Side-chain substitutions in a minibinder against TusB

A phenylalanine near the C-terminus of the target, presented on a helix and flanked by binder side chains, marks the site examined here. The target is the sulfurtransferase complex subunit TusB from Candidatus Lokiarchaeota, and the binder is a 92-residue minibinder. All structures and outcomes described are computed predictions, not measurements.

Target sequence: MGKKVLYFITSEDITGVELASEHTEEDAVTILLLQNAVYFANKTNKMVSNALDKNITIVANKEDIEVRGIKNFISDKIKLIAYDEVVDLIFANDTIINM

Starting binder sequence: SMSEKELLAFIEERSKKIEENIAKIRRIAKGPVRDKASEKEKKAALTEVLKLMHEIEKEVRKSGNGELLKQAEAIFKAQMVEITNYVVEFLN

A model of the two together, with the target as the first chain:
């Protein structure tokens, strides 16, 4: 029986996205991008498209995107979520991996 | 734009509120009650923590002080690790 795993990513260190992409497909994986990690959500980012091809859900905080002025560069396959939705997501998962 | 003194006061005020909300989350997580009201209270406190962290990051980024931003990011990451450990324990 698979687990719901949330990769809680707040930095530009690519390690978190790489680990999430190599996570066992038995688990339901979500990548949550916050703070500077929202730069990973660029529509040309190969690591992001690889994760999406593996049915990994990717979400990013809309406030962090807006303050950085990068909304126009964000993949349309990535849902933008507010802080209350971030909190609901945290509570909806079995395991949280902070990166 | 804020002066350095104003920015440090801004950070201190919000950091105090962050710690108060973390203390609330910790208290609820370590207590015996596991109902919807206590879960809602933890969610509200965590939402407030995230908003306060954002307010600090925004002003520190605007200041151009990269070292202060690194320090804030490190502190926030440590705080989120603590908070998420309480969430996992409560929900699992």
């Amino acid at each position: 029986m698979g687990k719901k795993v949330l990769y809680f990513i707040t930095s530009e260190d690519i390690t978190g996205v790489e680990l999430a992409s190599e996570h066992t497909e038995e688990d339901a994986v979500t990548i949550l991008l916050l703070q500077n990690a929202v730069y990973f959500a660029n529509k040309t980012n190969k690591m992001v498209s690889n994760a999406l091809d593996k049915n990994i859900t990717i979400v990013a905080n809309k406030e962090d995107i807006e303050v950085r002025g990068i909304k126009n560069f964000i993949s349309d396959k990535i849902k933008l979520i507010a802080y209350d939705e971030v909190v609901d997501l945290i509570f909806a998962n079995d395991t949280i991996i902070n990166m | 734009s804020m002066s350095e003194k104003e920015l440090l006061a801004f950070i201190e005020e919000r950091s105090k509120k962050i710690e108060e909300n973390i203390a609330k989350i910790r208290r609820i997580a370590k207590g015996p009650v596991r109902d919807k009201a206590s879960e809602k209270e933890k969610k509200a406190a965590l939402t407030e923590v995230l908003k306060l962290m954002h307010e600090i990051e925004k002003e520190v980024r605007k200041s151009g002080n990269g070292e202060l931003l690194k320090q804030a990011e490190a502190i926030f990451k440590a705080q989120m690790v603590e908070i998420t450990n309480y969430v996992v324990e409560f929900l699992n």

The phenylalanine is target F91, which forms a nonpolar patch with its neighbors Y83, V86, V87 and I90. Binder helix 2 runs along this patch and on toward target E63, D64, V67 and R68. Binder helix 3 meets the target strand residues F8, I96 and N98, as well as N36. Each mutant is built on the current lead, initially the starting design, and compared with it. All substitutions are in the binder.

V81L ranks about the same as the starting design. The valine, on helix 3, rests against target N98, and leucine does likewise, so the extra carbon finds no new partner.

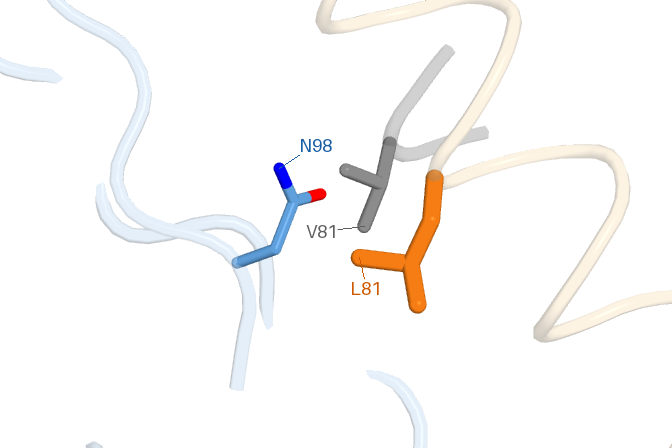
V81L beside target N98, with the old side chain in gray, the new one in orange and target residues in blue. Only one of the repeated predictions is pictured each time, with dashes for its possible hydrogen bonds; a bond that most other predictions lack is treated as absent in the text.

V87I leaves predicted binding essentially unchanged. Binder V87, on helix 3, lies against target I90 and F91. Isoleucine keeps both contacts, and either branched nonpolar side chain appears to suit this surface.

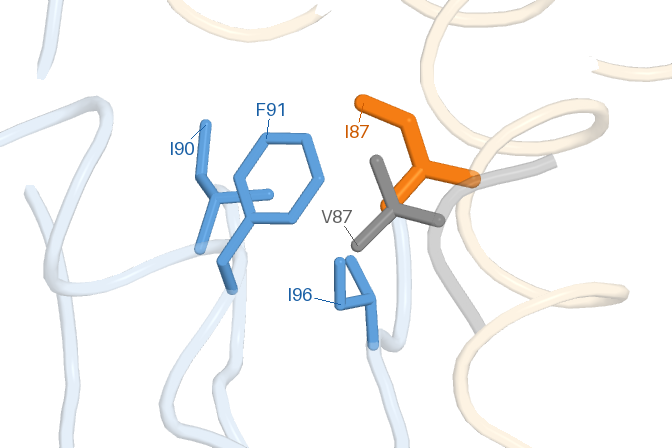
Binder substitution V87I with target I90, F91 and I96.

V81A also ranks level with the starting design. Alanine only grazes target N98, where valine packs against it. Taken with V81L, this suggests that the contact contributes little.

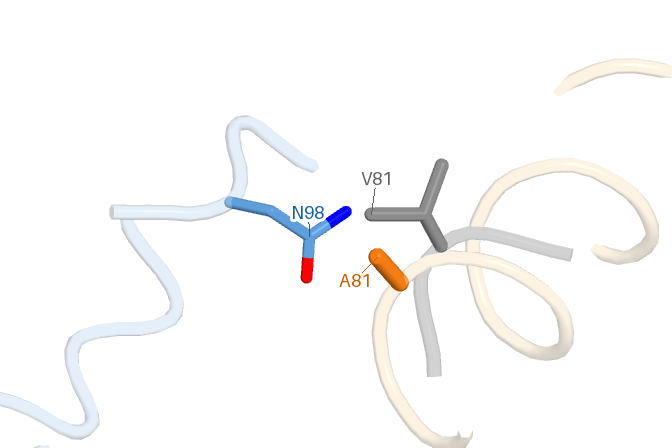
V81A next to target N98.

K51L makes no appreciable difference to the ranking. The helix 2 lysine hardly reaches target Y83, whereas leucine settles against it, and binder V88 gains a contact with target T95. The added packing brings no evident benefit, and the starting design remains the current lead.

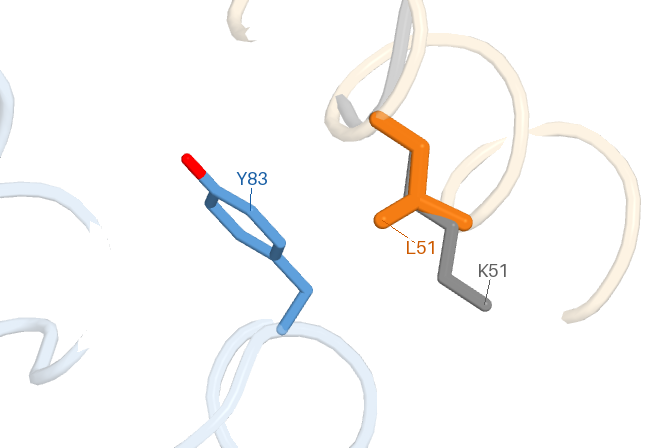
K51L next to target Y83.

L46W+L91I ranks on a par with the current lead. On helix 2, tryptophan retains the leucine's contacts with target V87 and I90 and extends to F91. On helix 3, binder L91 only brushes target F91, and isoleucine has no stable contact. The two substitutions may each be neutral or may offset one another.

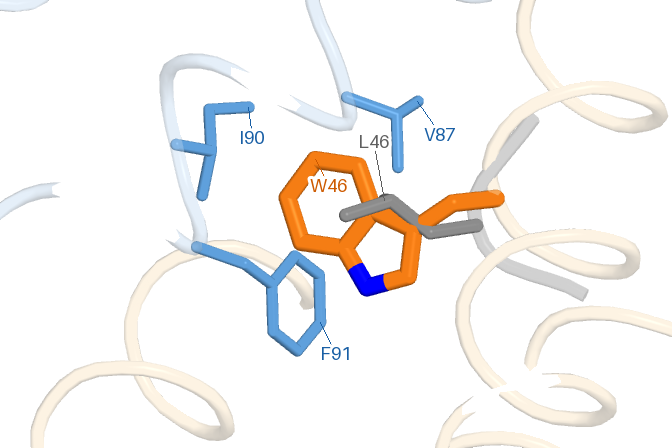
L46W with target V87, I90 and F91.

R61S+T84W is predicted to impair binding severely. Binder R61, on helix 2, hydrogen bonds to target N36 and lies against target R68 despite their like charges; the short serine keeps neither contact. On helix 3, tryptophan keeps the threonine's contact with target I96 and adds T95, but gives up the hydrogen bond to N98. Binder E73 also loses its bond to target N36. Lost polar contacts or the bulk of tryptophan could be responsible, and the pair does not separate them.

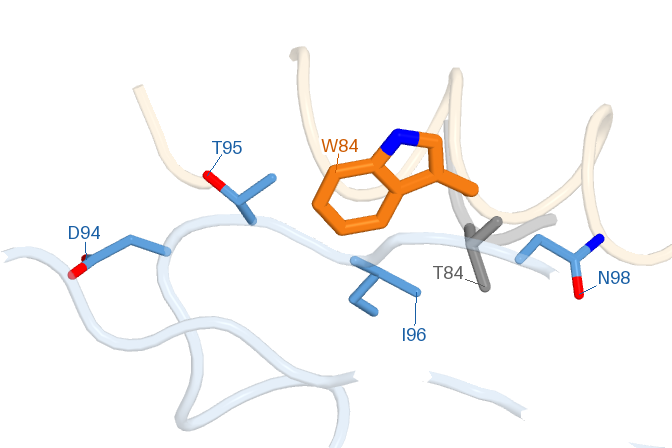
T84W among target D94, T95, I96 and N98.

H54I+E57R ranks far lower than the current lead. In the lead, these helix 2 positions are closely engaged: H54 packs against target E63, V67 and Y83 and hydrogen bonds to Y83, while E57 forms a salt bridge with target R68, though it also lies near the acidic D64. The mutant cannot be placed reliably on the target, so its contacts are unknown. Plausibly, isoleucine forfeits the hydrogen bond and arginine repels R68.

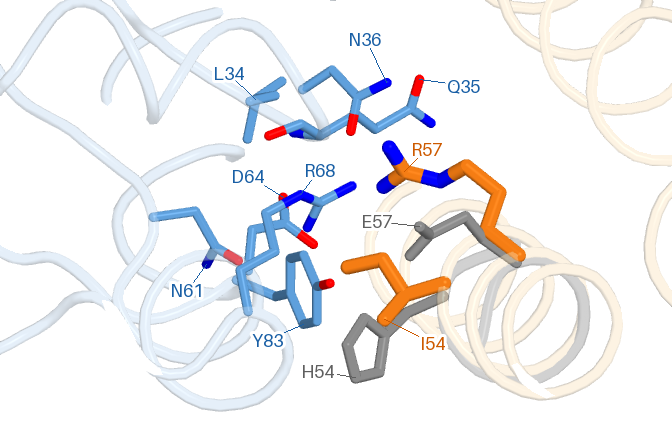
H54I+E57R laid onto the earlier design's pose, with target residues including D64, R68 and Y83.

M80L is predicted to improve binding and becomes the current lead. Both methionine and leucine at this helix 3 position pack against the target strand residue F8, so the contacts alone do not explain the gain. The less flexible leucine may fit the aromatic ring more snugly.

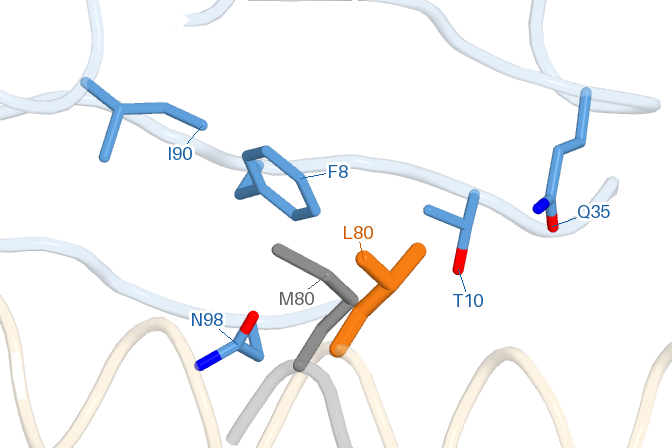
M80L with target F8, T10, Q35, I90 and N98.

L46F+V88Q ranks higher still, and both substitutions are carried forward. Phenylalanine covers target V87 and I90, as leucine does. On helix 3, glutamine replaces the valine's packing against target I96 with hydrogen bonds to the backbone of D94 and I96, a role suited to its long, amide-tipped side chain. Binder T47 and F90 gain contacts with target Y83 and F91, respectively, while binder V87 loses target I90. The backbone bonds are a possible explanation, but this mutant isolates neither substitution.

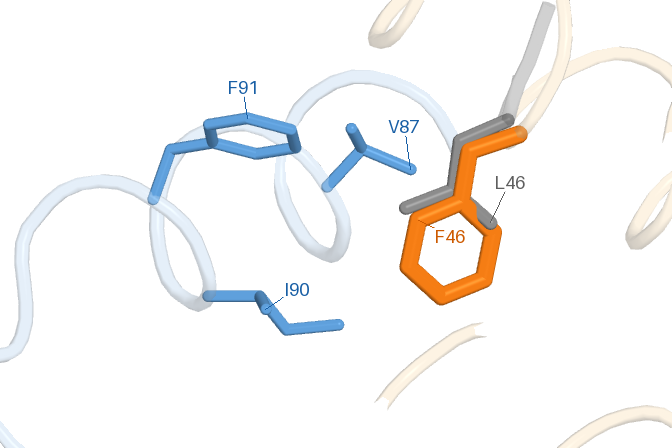
L46F with target V87, I90 and F91.

With K77I, the ranking holds about steady. The helix 3 lysine hydrogen bonds to the backbone of target M99, whereas isoleucine packs against target T10 and Q35. Other contacts shift too: binder E57 gains a hydrogen bond to target Q35, for example, and binder R61 loses its bond to target N36. Gains and losses appear to balance, and the lysine stays.

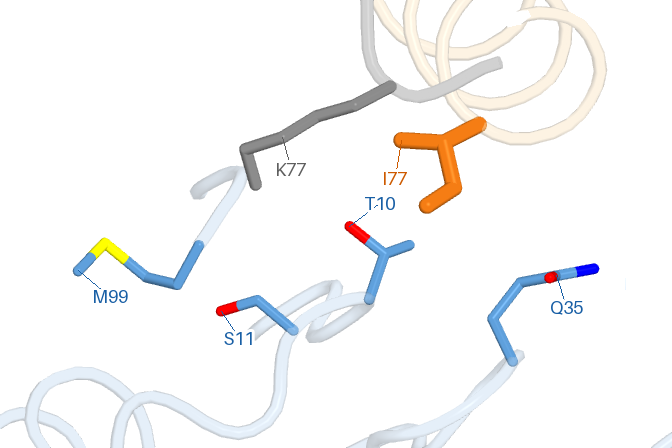
K77I among target T10, S11, Q35 and M99.

K43Y+V87F ranks far worse. Binder K43, on helix 2, lies across target V87 and F91 and forms a salt bridge with D88. Tyrosine keeps that packing and hydrogen bonds to target D88 and the D84 backbone, but carries no charge. At binder position 87, phenylalanine touches target I90 and F91 instead of F91 and I96, and binder Q88 loses its bond to the target D94 backbone. The missing salt bridge, crowding by two new rings, or both may account for the drop.

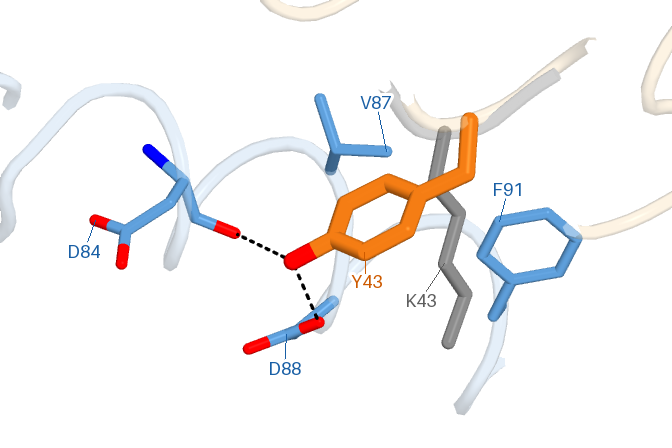
K43Y with target D84, V87, D88 and F91.

K58I+E73T has little predicted effect on binding. On helix 2, isoleucine all but loses the lysine's contact with target V67. On helix 3, threonine only skims target Q35 and N36, where glutamate hydrogen bonds to N36. Binder R61 also loses its bond to N36, so hydrogen bonds to this target residue appear dispensable.

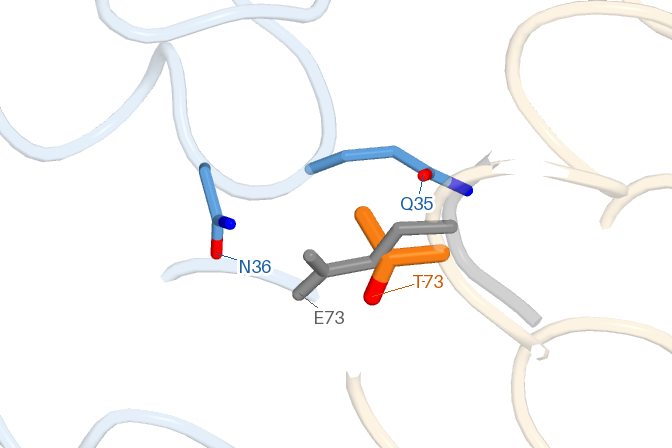
E73T beside target Q35 and N36.

R61Y+F90L is predicted to impair binding greatly. Tyrosine still lies against target R68 and removes the like-charge pairing, but makes no hydrogen bond to N36. Leucine at position 90, on helix 3, loses the phenylalanine's contact with target F91, and binder E39 and L91 part from that residue as well. Since other mutants lose the N36 bond without cost, reduced coverage of F91 or some other role of the arginine is a likelier cause.

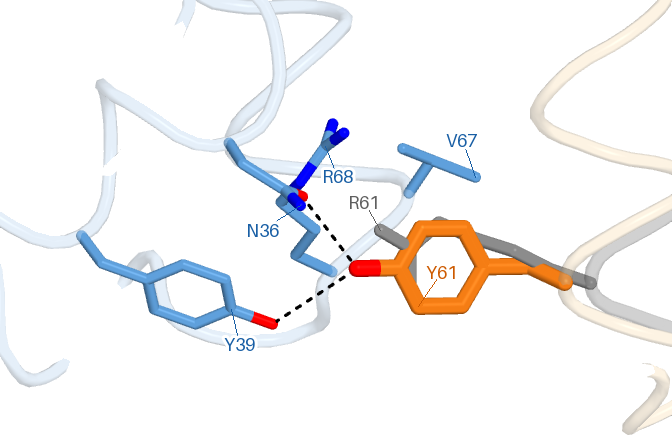
R61Y with target N36, Y39, V67 and R68.

K42M+E73Y ranks better and takes over as the current lead. On helix 2, methionine meets target F91 as lysine does, but without bringing a charge to the nonpolar patch. Tyrosine exchanges the glutamate's hydrogen bond to target N36 for packing against it. Elsewhere, binder H54 gains a hydrogen bond to target D64, binder Q88 replaces binder V87 against target I96, and binder F90 leaves target F91. Better packing at either substituted position could underlie the gain.

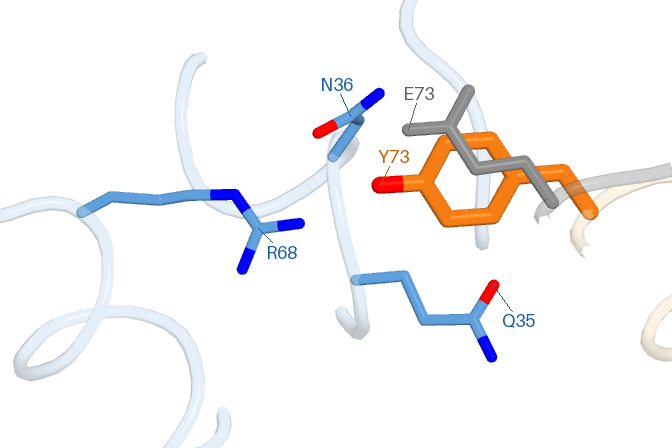
E73Y with target Q35, N36 and R68.

F46L, which restores the starting residue, ranks about equal to the current lead. Leucine covers the same target residues, V87 and I90, suggesting that the earlier gain from L46F+V88Q owes more to the glutamine. However, binder Q88 and K77 lose their bonds to the target backbone at I96 and M99 here without penalty, so neither bond seems essential. F46 is retained.

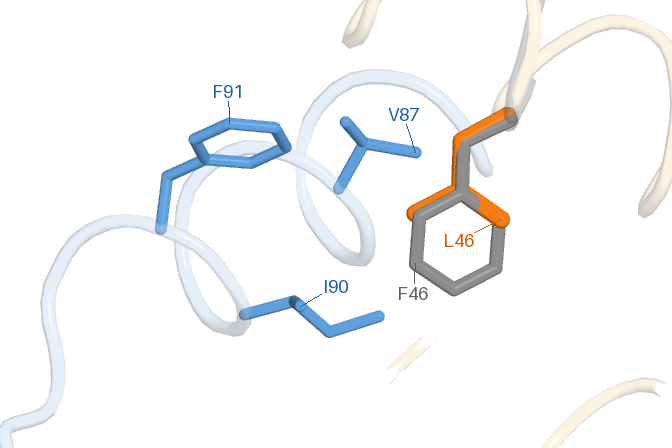
F46L with target V87, I90 and F91.

K43Y+F46W ranks lower than the current lead. Tyrosine again trades the salt bridge with target D88 for hydrogen bonds to D88 and the D84 backbone. Tryptophan keeps the contacts with target V87 and I90, while binder T47 loses target Y83 and D84. Because tryptophan at position 46 is tolerated in an earlier pair and both K43Y mutants fall, loss of the lysine is the more probable cause, although it is never tested alone.

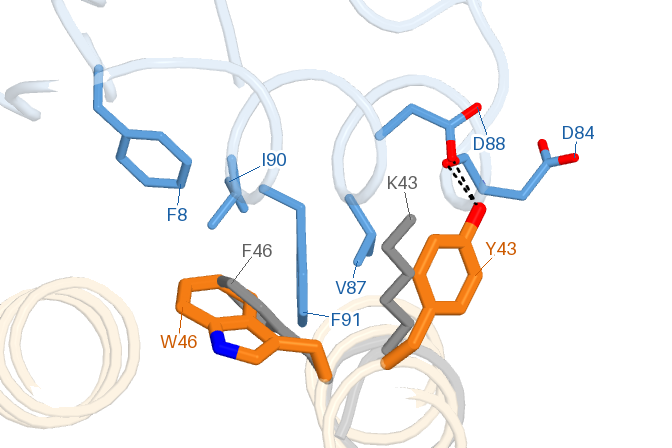
K43Y+F46W with target F8, D84, V87, D88, I90 and F91.

T84L+L91I leaves the ranking much as it is. Leucine keeps the threonine's contacts with target F8 and I96, adds I90, and packs against N98 instead of hydrogen bonding to it. At binder position 91, both side chains touch target F91. The wider nonpolar contact may compensate for the lost bond, and neither substitution is adopted.

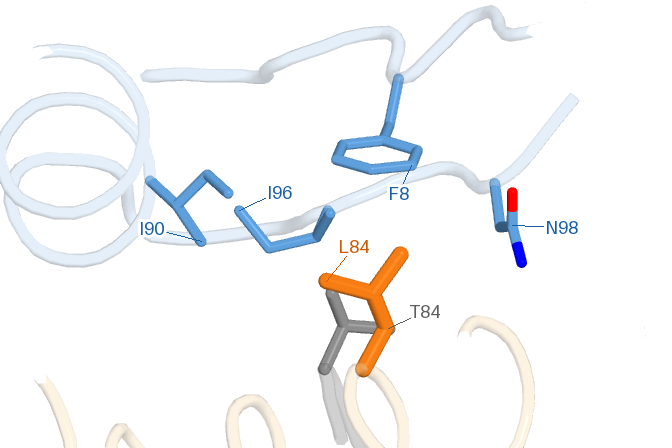
T84L among target F8, I90, I96 and N98.

The best design overall is therefore K42M+L46F+E73Y+M80L+V88Q, which ranks far better than the starting design and has a confidently predicted interface.

Final binder sequence: SMSEKELLAFIEERSKKIEENIAKIRRIAKGPVRDKASEKEMKAAFTEVLKLMHEIEKEVRKSGNGELLKQAYAIFKAQLVEITNYVQEFLN

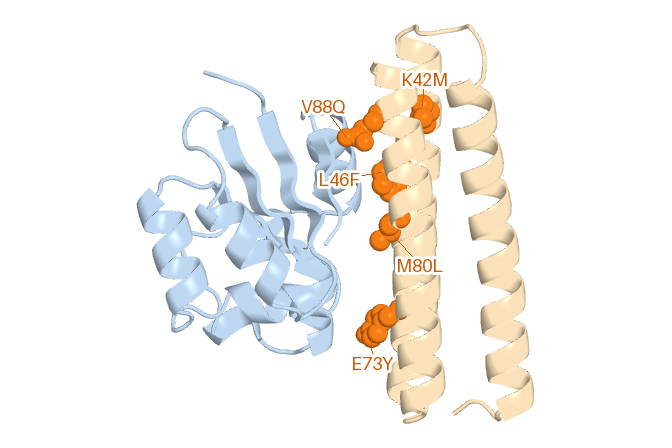
The final complex, with the target in pale blue, the binder in pale orange and side chains that differ from the start as orange spheres.

Against TusB, the predictions favor a binder that covers the patch from target Y83 to F91 and the strand residues F8 and I96 with mostly nonpolar side chains. Leucine at binder position 80, facing target F8, is the only improvement shown in isolation. Methionine at 42 and tyrosine at 73 are favored as a pair, and glutamine at 88, within reach of the target backbone around I96, probably helps. Binder position 46 accepts leucine or phenylalanine, 84 threonine or leucine, and 87 valine or isoleucine, while positions 51, 58, 77 and 81 are indifferent to the substitutions tried.

The predictions also favor keeping the polar residues of helix 2: lysine at 43 opposite target D88, histidine at 54 between target D64 and Y83, glutamate at 57 opposite target R68, and arginine at 61. The evidence for these comes only from paired substitutions. With that caveat, the changes to avoid are removing these side chains, reversing the charge at binder position 57, and placing large aromatic rings at binder positions 43, 61, 84 or 87, along with changes that withdraw several binder side chains from target F91.